# Tuning a nanobody against a Sphingomonas TonB domain protein

How do you cover a surface that mixes small hydrophobic side chains on β-strands with loops bearing methionines, charged groups and backbone hydrogen-bonding partners? That is the problem posed by this site on a TonB C-terminal domain-containing protein from an unclassified Sphingomonas.

Target sequence: MICSMIAPALLAAACAELPPQPVTAGVRLHHWTRTGPLRLRADKVVEDSRCPMNARCIHAGRAIVRVTIRDGRKPRSLDLTLGEPARVGGWTVTLVAVSPEKMAGQQRPPAPYRFAFQVSR

Starting nanobody (VHH): QVQLVESGGGLVQAGGSLRLSCAASGRLPLLLAMGWFRQAPGKEREFVAVVNAVGDSTDYAHSVKGRFTISRDNAKNTVYLQMNSLKPEDTAVYYCAVRQLYYGSGRRTYWGQGTQVTVSS

Modelled complex:
Amino acid sequence: MICSMIAPALLAAACAELPPQPVTAGVRLHHWTRTGPLRLRADKVVEDSRCPMNARCIHAGRAIVRVTIRDGRKPRSLDLTLGEPARVGGWTVTLVAVSPEKMAGQQRPPAPYRFAFQVSR
Amino acid sequence: QVQLVESGGGLVQAGGSLRLSCAASGRLPLLLAMGWFRQAPGKEREFVAVVNAVGDSTDYAHSVKGRFTISRDNAKNTVYLQMNSLKPEDTAVYYCAVRQLYYGSGRRTYWGQGTQVTVSS
């Protein structure tokens, strides 16, 4: 959001200086965490159709995580898509990482999911 | 356009160590996943290690766990592979790979040109 409001002549410099937005990383399924002013719990991976890192895909795919967010007394449930900002009250919540990365040809069971969320105005 | 510059390959005796580096440059979106793959003669390219964009999550091929360590320096957009206790079976061309995290905007993995690692007995 902030980068989209920057004039073209300063775009590269402004985007290269990522503001120190609070990022909460290593978040596990079913665990509450505080992310800025919000309490957040990742409830379910609704979709993980991301193209594996070592593959070429016709469609890029996506990762969608259902979360419960509290900014007061009433919890709200919504689906967050990796890389897509979502508005919750006066805040923007973004799912910024989903681990592990998908790899084609791996034979081992996947590691447990870990998430990273960013909250900004 | 992402450019990848790999370095650190070479010839080493079994039991030795090497540190590979890969610097990413060009027009980079923030929060890129970075990894290493390798290809031995007559074999398919195989996964070695990956680190997520935040840097909090890593994964390794079974054959290198405990011997190899991936890390990244986000200030330099550089990924490293510390390779210890090298074996002749580790002989391969090692490729740096970078993947965009954004759904819908990143359908491509960028690959380096590769750096040769040769482990003699």
């Amino acid at each position: 959001m902030i980068c989209s409001m920057i004039a073209p002549a300063l775009l590269a410099a402004a985007c290269a200086e990522l503001p120190p937005q609070p990022v909460t990383a290593g978040v596990r399924l079913h665990h509450w965490t505080r992310t800025g002013p919000l309490r957040l719990r990742a409830d379910k991976v609704v979709e993980d159709s991301r193209c594996p890192m070592n593959a070429r895909c016709i469609h890029a795919g996506r990762a969608i995580v259902r979360v419960t967010i509290r900014d007061g007394r009433k919890p709200r449930s919504l689906d967050l898509t990796l890389g897509e900002p979502a508005r919750v009250g006066g805040w923007t919540v973004t799912l910024v990482a989903v681990s592990p990365e998908k790899m084609a040809g791996q034979q081992r069971p996947p590691a447990p999911y870990r998430f990273a969320f960013q909250v900004s105005r | 356009q992402v450019q990848l510059v790999e370095s650190g390959g070479g010839l080493v005796q079994a039991g030795g160590s090497l540190r590979l580096s890969c610097a990413a440059s060009g027009r980079l979106p923030l929060l890129l996943a970075m990894g290493w793959f390798r290809q031995a003669p007559g074999k398919e390219r195989e996964f070695v290690a990956v680190v997520n964009a935040v840097g909090d999550s890593t994964d390794y091929a079974h054959s290198v766990k405990g011997r190899f360590t991936i890390s990244r320096d986000n200030a330099k957009n550089t990924v490293y592979l510390q390779m210890n206790s090298l074996k002749p079976e580790d002989t391969a061309v090692y490729y740096c790979a970078v993947r965009q995290l954004y759904y819908g905007s990143g359908r491509r993995t960028y690959w380096g040109q590769g750096t040769q690692v040769t482990v003699s007995s």

All structures and outcomes here come from computational prediction, not measurement. Numbering runs sequentially along each chain and follows no antibody scheme. Each trial modifies the parent sequence, meaning the best design so far, and is compared with it.

## Trial 1: L31I and S57I

The binder's Leu31, in CDR1, rests on target Val96, while its Ser57, in CDR2, only grazes target Ser99. Making both isoleucine is predicted to strengthen binding, and both changes carry forward.

Ile31 keeps its partner, Ile57 packs against target Ser99 and Arg114, and binder Val54 gains a contact with target Ala25. Extra nonpolar coverage of the strands is a plausible reason, though neither change is tested alone.

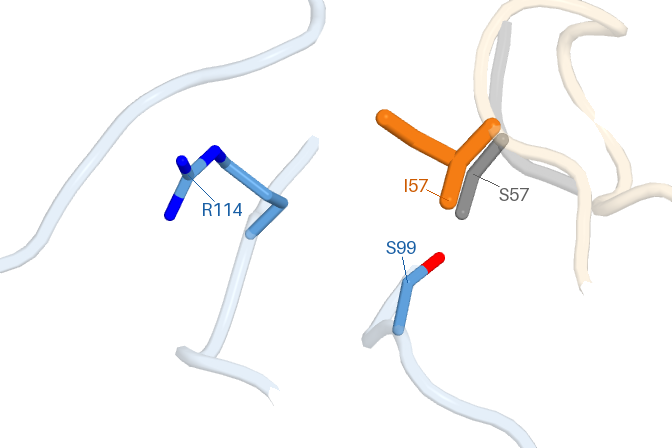
S57I beside target Ser99 and Arg114, with the old side chain gray, the new one orange and target residues blue. Here and below, any dashes link polar atoms that lie close in one sampled model; the text counts only contacts that most of the models share.

## Trial 2: A97I and Y103F

In the binder's CDR3, Ala97 brushes target Met53 and Tyr103 lies against target Gly83 and Glu84. With isoleucine and phenylalanine in their places, predicted affinity falls sharply.

No reliable binding pose emerges. Added bulk at 97, the missing hydroxyl at 103, or both could be responsible.

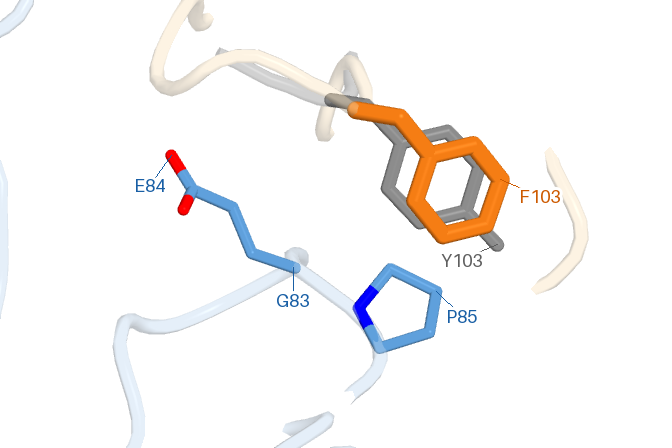
Y103F with target Gly83, Glu84 and Pro85.

## Trial 3: V50W

Tryptophan replaces the binder's Val50, a CDR2 residue nestled among target Met53, Glu101 and Met103. The variant is predicted to bind far more weakly.

It cannot be placed with confidence. An indole ring probably needs more room than these neighbors leave.

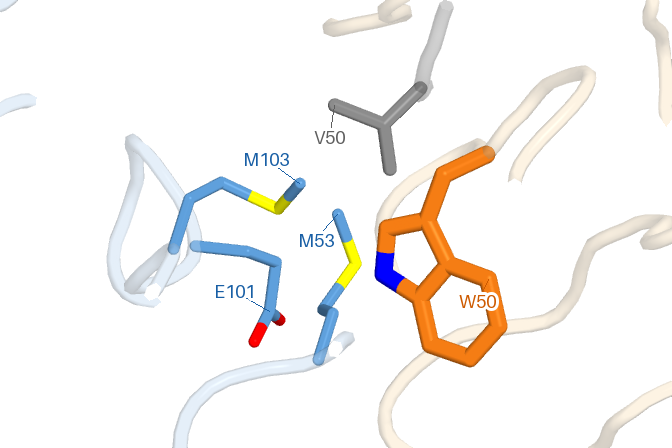
V50W among target Met53, Glu101 and Met103.

## Trial 4: G104S

Binder Gly104, in CDR3, has no consistent target contact and here becomes serine. Predicted affinity is essentially unchanged, so the parent sequence keeps glycine.

Serine finds no steady partner either. Binder Ile31 and Val54 lose their contacts with target Val96 and Val23, respectively, at no evident net cost.

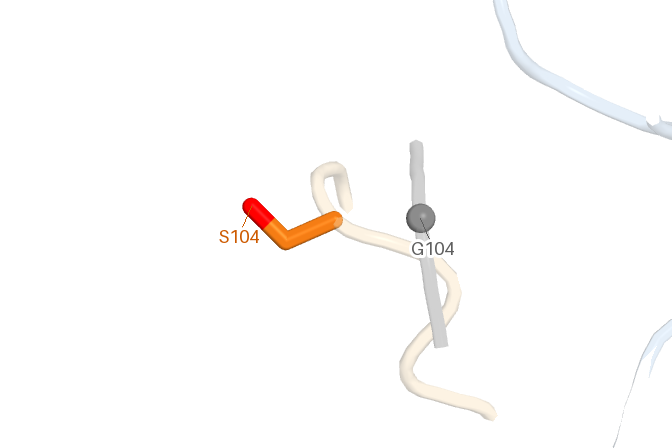
G104S, with the old binder overlaid on the new pose and no target residue near enough to draw.

## Trial 5: A33M

Ala33, in the binder's CDR1, lightly touches target Met53 and Glu101. Changing it to methionine is predicted to weaken binding greatly.

The complex has no dependable pose. Light contact can suggest spare room, but a side chain this long likely exceeds it.

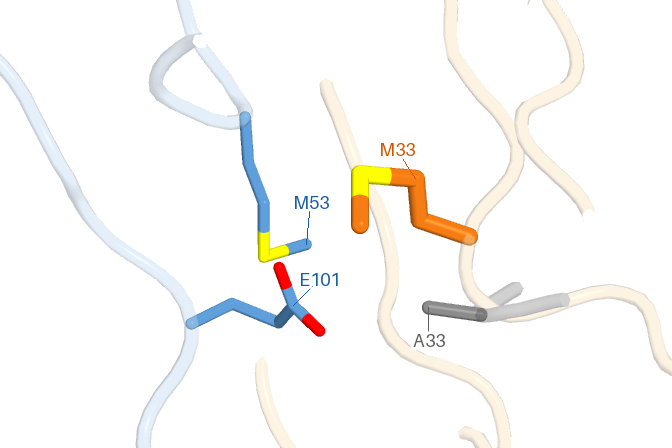
A33M next to target Met53 and Glu101.

## Trial 6: D59W

The binder's Asp59, in CDR2, forms a salt bridge with target Arg108. The tryptophan variant underperforms badly in silico.

Its placement is uncertain. Tryptophan can stack against arginine, but here that apparently cannot replace a compact, oppositely charged partner.

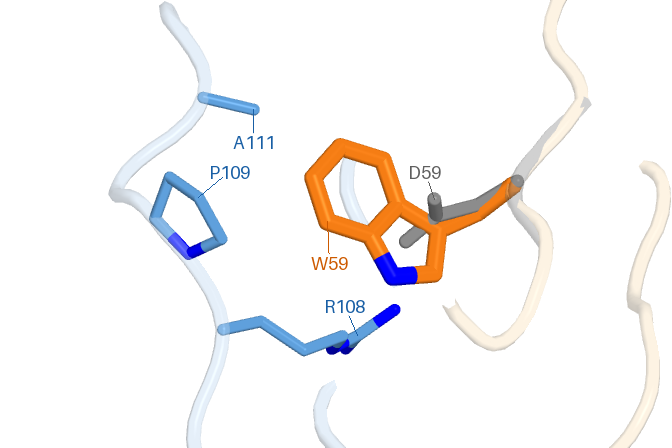
D59W overlaid on the earlier pose, with target Arg108, Pro109 and Ala111.

## Trial 7: A33L

Leucine now replaces binder Ala33, at the edge of target Met53 and Glu101. Predicted affinity drops steeply.

No trustworthy pose is found. Like methionine, leucine extends beyond the γ carbon, so excess length may explain both results.

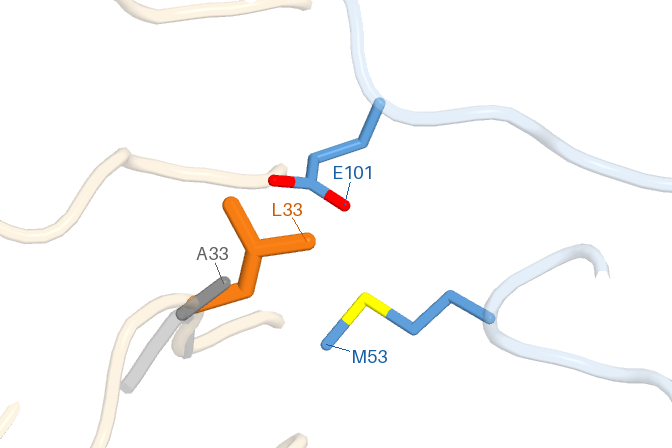
A33L superimposed on the earlier pose, beside target Met53 and Glu101.

## Trial 8: G35L and Y103E

Binder Gly35, in CDR1, just reaches target Met53, and binder Tyr103 sits on target Gly83 and Glu84. Changing them to leucine and glutamate is predicted to weaken binding severely.

There is no reliable structure to inspect. Leucine might crowd Met53 and glutamate might repel Glu84, but the effects cannot be separated.

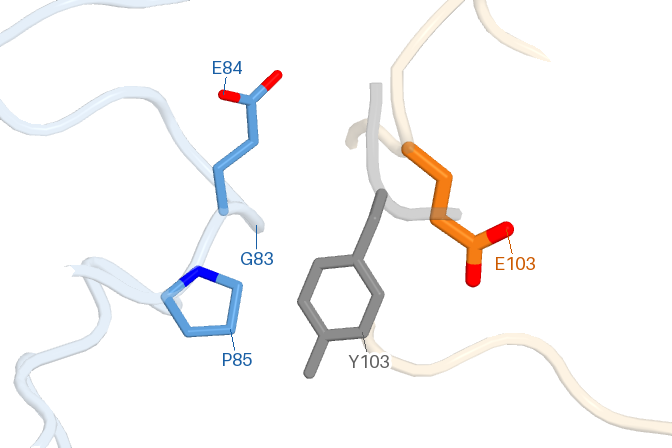
Y103E placed on the earlier pose, with target Gly83, Glu84 and Pro85.

## Trial 9: A97S

Serine adds a hydroxyl to binder Ala97, which skims target Met53. This design is predicted to bind much more weakly.

No confident arrangement results. The slight original contact hardly explains so large an effect, although burying an unpaired hydroxyl is one possibility.

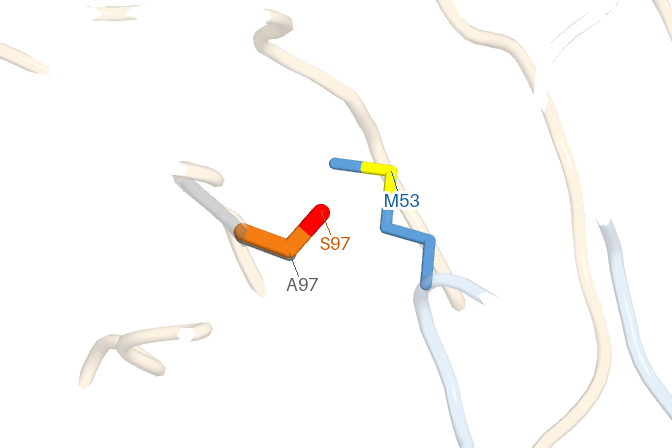
A97S overlaid on the earlier pose, near target Met53.

## Trial 10: A33V

Valine takes the place of binder Ala33, which makes glancing contact with target Met53 and Glu101. Predicted affinity rises, and A33V joins the parent sequence.

Val33 packs against both residues. Valine branches close to the backbone, so it probably fills a shallow gap that leucine and methionine overshoot.

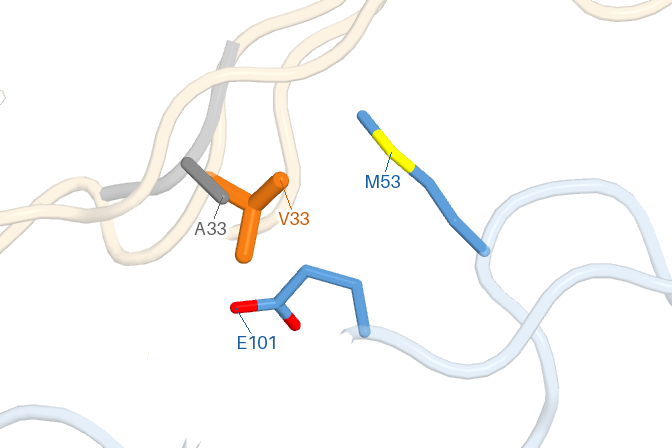
A33V with target Met53 and Glu101.

## Trial 11: R99I

Arg99, in the binder's CDR3, hydrogen-bonds to the backbone of target Cys51, Pro52 and Met53 and also leans on Met53. With isoleucine there, predicted affinity plunges.

The pose becomes unreliable. Isoleucine's side chain cannot donate hydrogen bonds, so the binder likely loses an anchor on this loop.

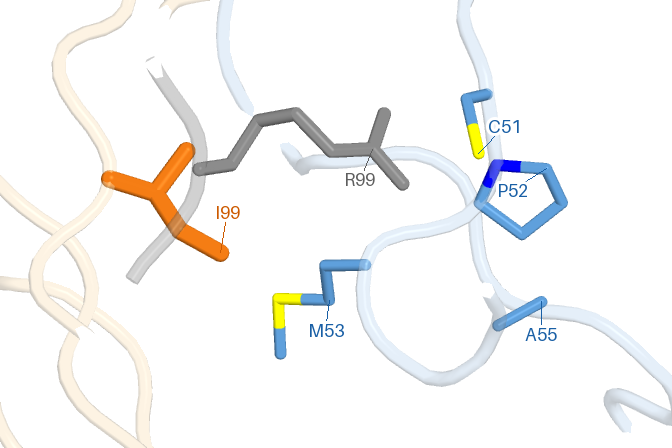
R99I alongside target Cys51, Pro52, Met53 and Ala55.

## Trial 12: N52I

In the current parent sequence, CDR2 residue Asn52 only brushes target Ala97, Ser99 and Glu101. The isoleucine variant is predicted to bind more weakly.

Ile52 packs against target Ser99, but the pose shifts and binder Ile57 loses that same partner. The new contact seems to come at the expense of an existing fit.

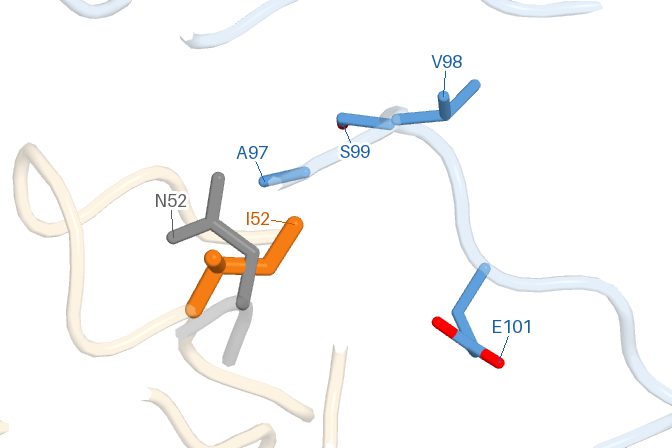
N52I near target Ala97, Val98, Ser99 and Glu101.

## Trial 13: G35V

Binder Gly35, in marginal contact with target Met53, becomes valine. In silico, the design underperforms by a wide margin.

It has no convincing pose. Together with the earlier leucine variant, this suggests there is little room for a side chain here.

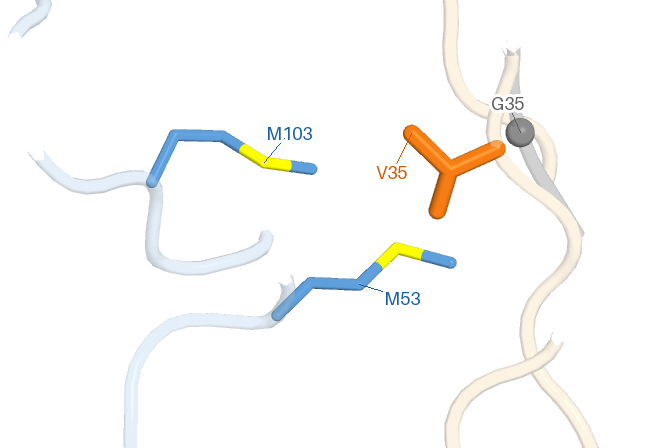
G35V superimposed on the earlier pose, with target Met53 and Met103.

## Trial 14: V33T and G104K

Binder Val33 presses against target Met53 and Glu101, while binder Gly104 now grazes target Ala60, Gly61 and Glu84. When they become threonine and lysine, predicted affinity falls.

Thr33 keeps the packing and adds a hydrogen bond to Glu101, while Lys104 finds no stable partner. The bond may not repay the cost of stripping water from the hydroxyl, or lysine may disturb CDR3. Neither change is isolated.

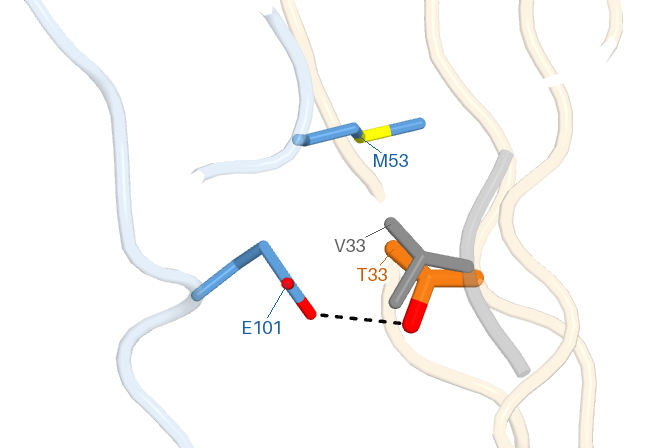
V33T beside target Met53 and Glu101.

## Trial 15: T109Y

Thr109, in the binder's CDR3, hydrogen-bonds to the backbone of target Met53. Tyrosine at this position is predicted to weaken binding drastically.

No pose can be assigned with confidence. Both residues carry a hydroxyl, but tyrosine's probably sits too far out to make the same bond.

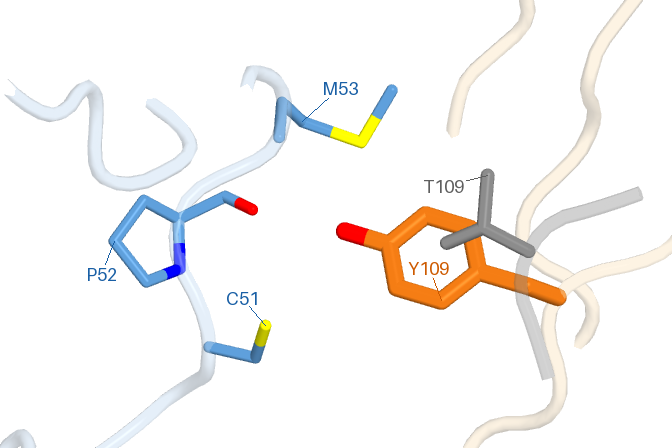
T109Y with target Cys51, Pro52 and Met53.

## Trial 16: A97D

Aspartate replaces binder Ala97, just within reach of target Met53. The variant is predicted to bind far more weakly.

The nanobody adopts a different pose, in which Asp97 has no consistent target contact. With the serine and isoleucine variants, this points to a position that needs to be both small and nonpolar.

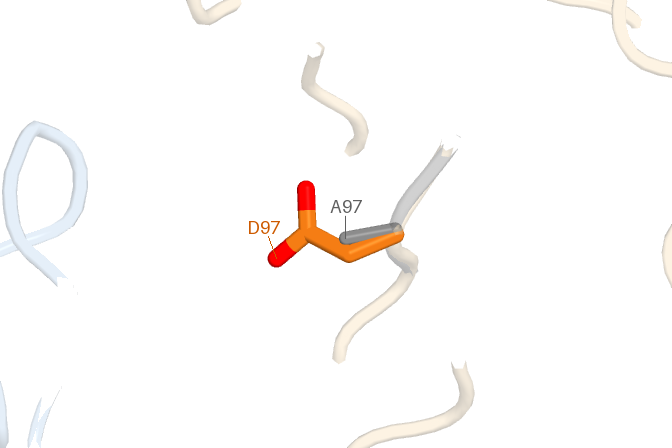
A97D, with the old binder overlaid on the new pose and no target residue within drawing range.

## Trial 17: L101I

Leu101, in the binder's CDR3, lies against target Leu82 and Gly83. With isoleucine instead, the design is predicted to bind more tightly, and the change is kept.

Ile101 retains Leu82 but no longer packs against Gly83, so the contacts do not explain the gain. Its β-branch may favor a suitable loop conformation.

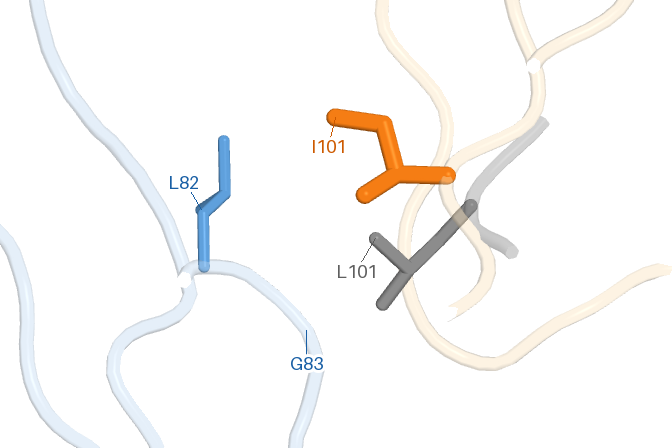
L101I next to target Leu82 and Gly83.

## The design with L31I, A33V, S57I and L101I

The best design overall carries these four changes. It is predicted to bind far more tightly than the starting nanobody, with a confidently modelled interface.

Final sequence: QVQLVESGGGLVQAGGSLRLSCAASGRLPLILVMGWFRQAPGKEREFVAVVNAVGDITDYAHSVKGRFTISRDNAKNTVYLQMNSLKPEDTAVYYCAVRQIYYGSGRRTYWGQGTQVTVSS

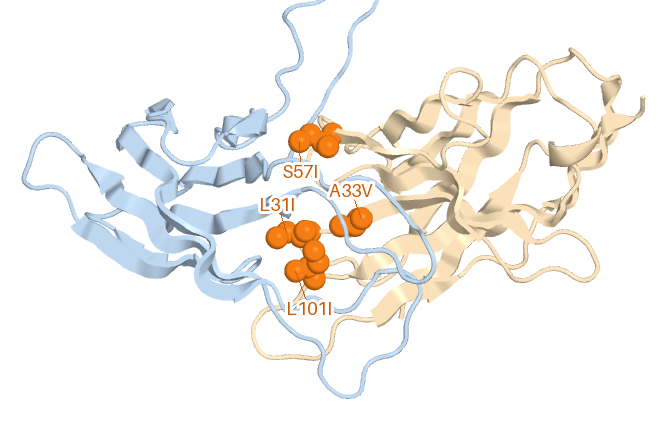
The whole final complex, with the target pale blue, the binder pale orange and side chains that differ from the start as orange spheres.

## What this target wants from a binder

The predictions favor a close fit around target Met53. Binder Arg99 and Thr109 hydrogen-bond to that loop's backbone, valines at 33 and 50 supply compact packing nearby, and Gly35 and Ala97 stay small. Framework residues Phe37, Phe47 and Trp111 together cover target Asn54, Met103 and their neighbors, though no trial tests them.

Farther out, the favored binder has Asp59 paired with target Arg108, Asn52 hydrogen-bonded to target Ser99, and Tyr103 against target Glu84 and Pro85. Isoleucines at 31 and 57 cover the target's strands, and another at 101 meets target Leu82.

The predictions argue against long side chains at binder position 33, added bulk at 35 or 50, polarity at 97, and trading the polar side chains at 52, 59, 99 or 109 for greasier ones. What they reward is modest, β-branched hydrophobic packing where there is room for it.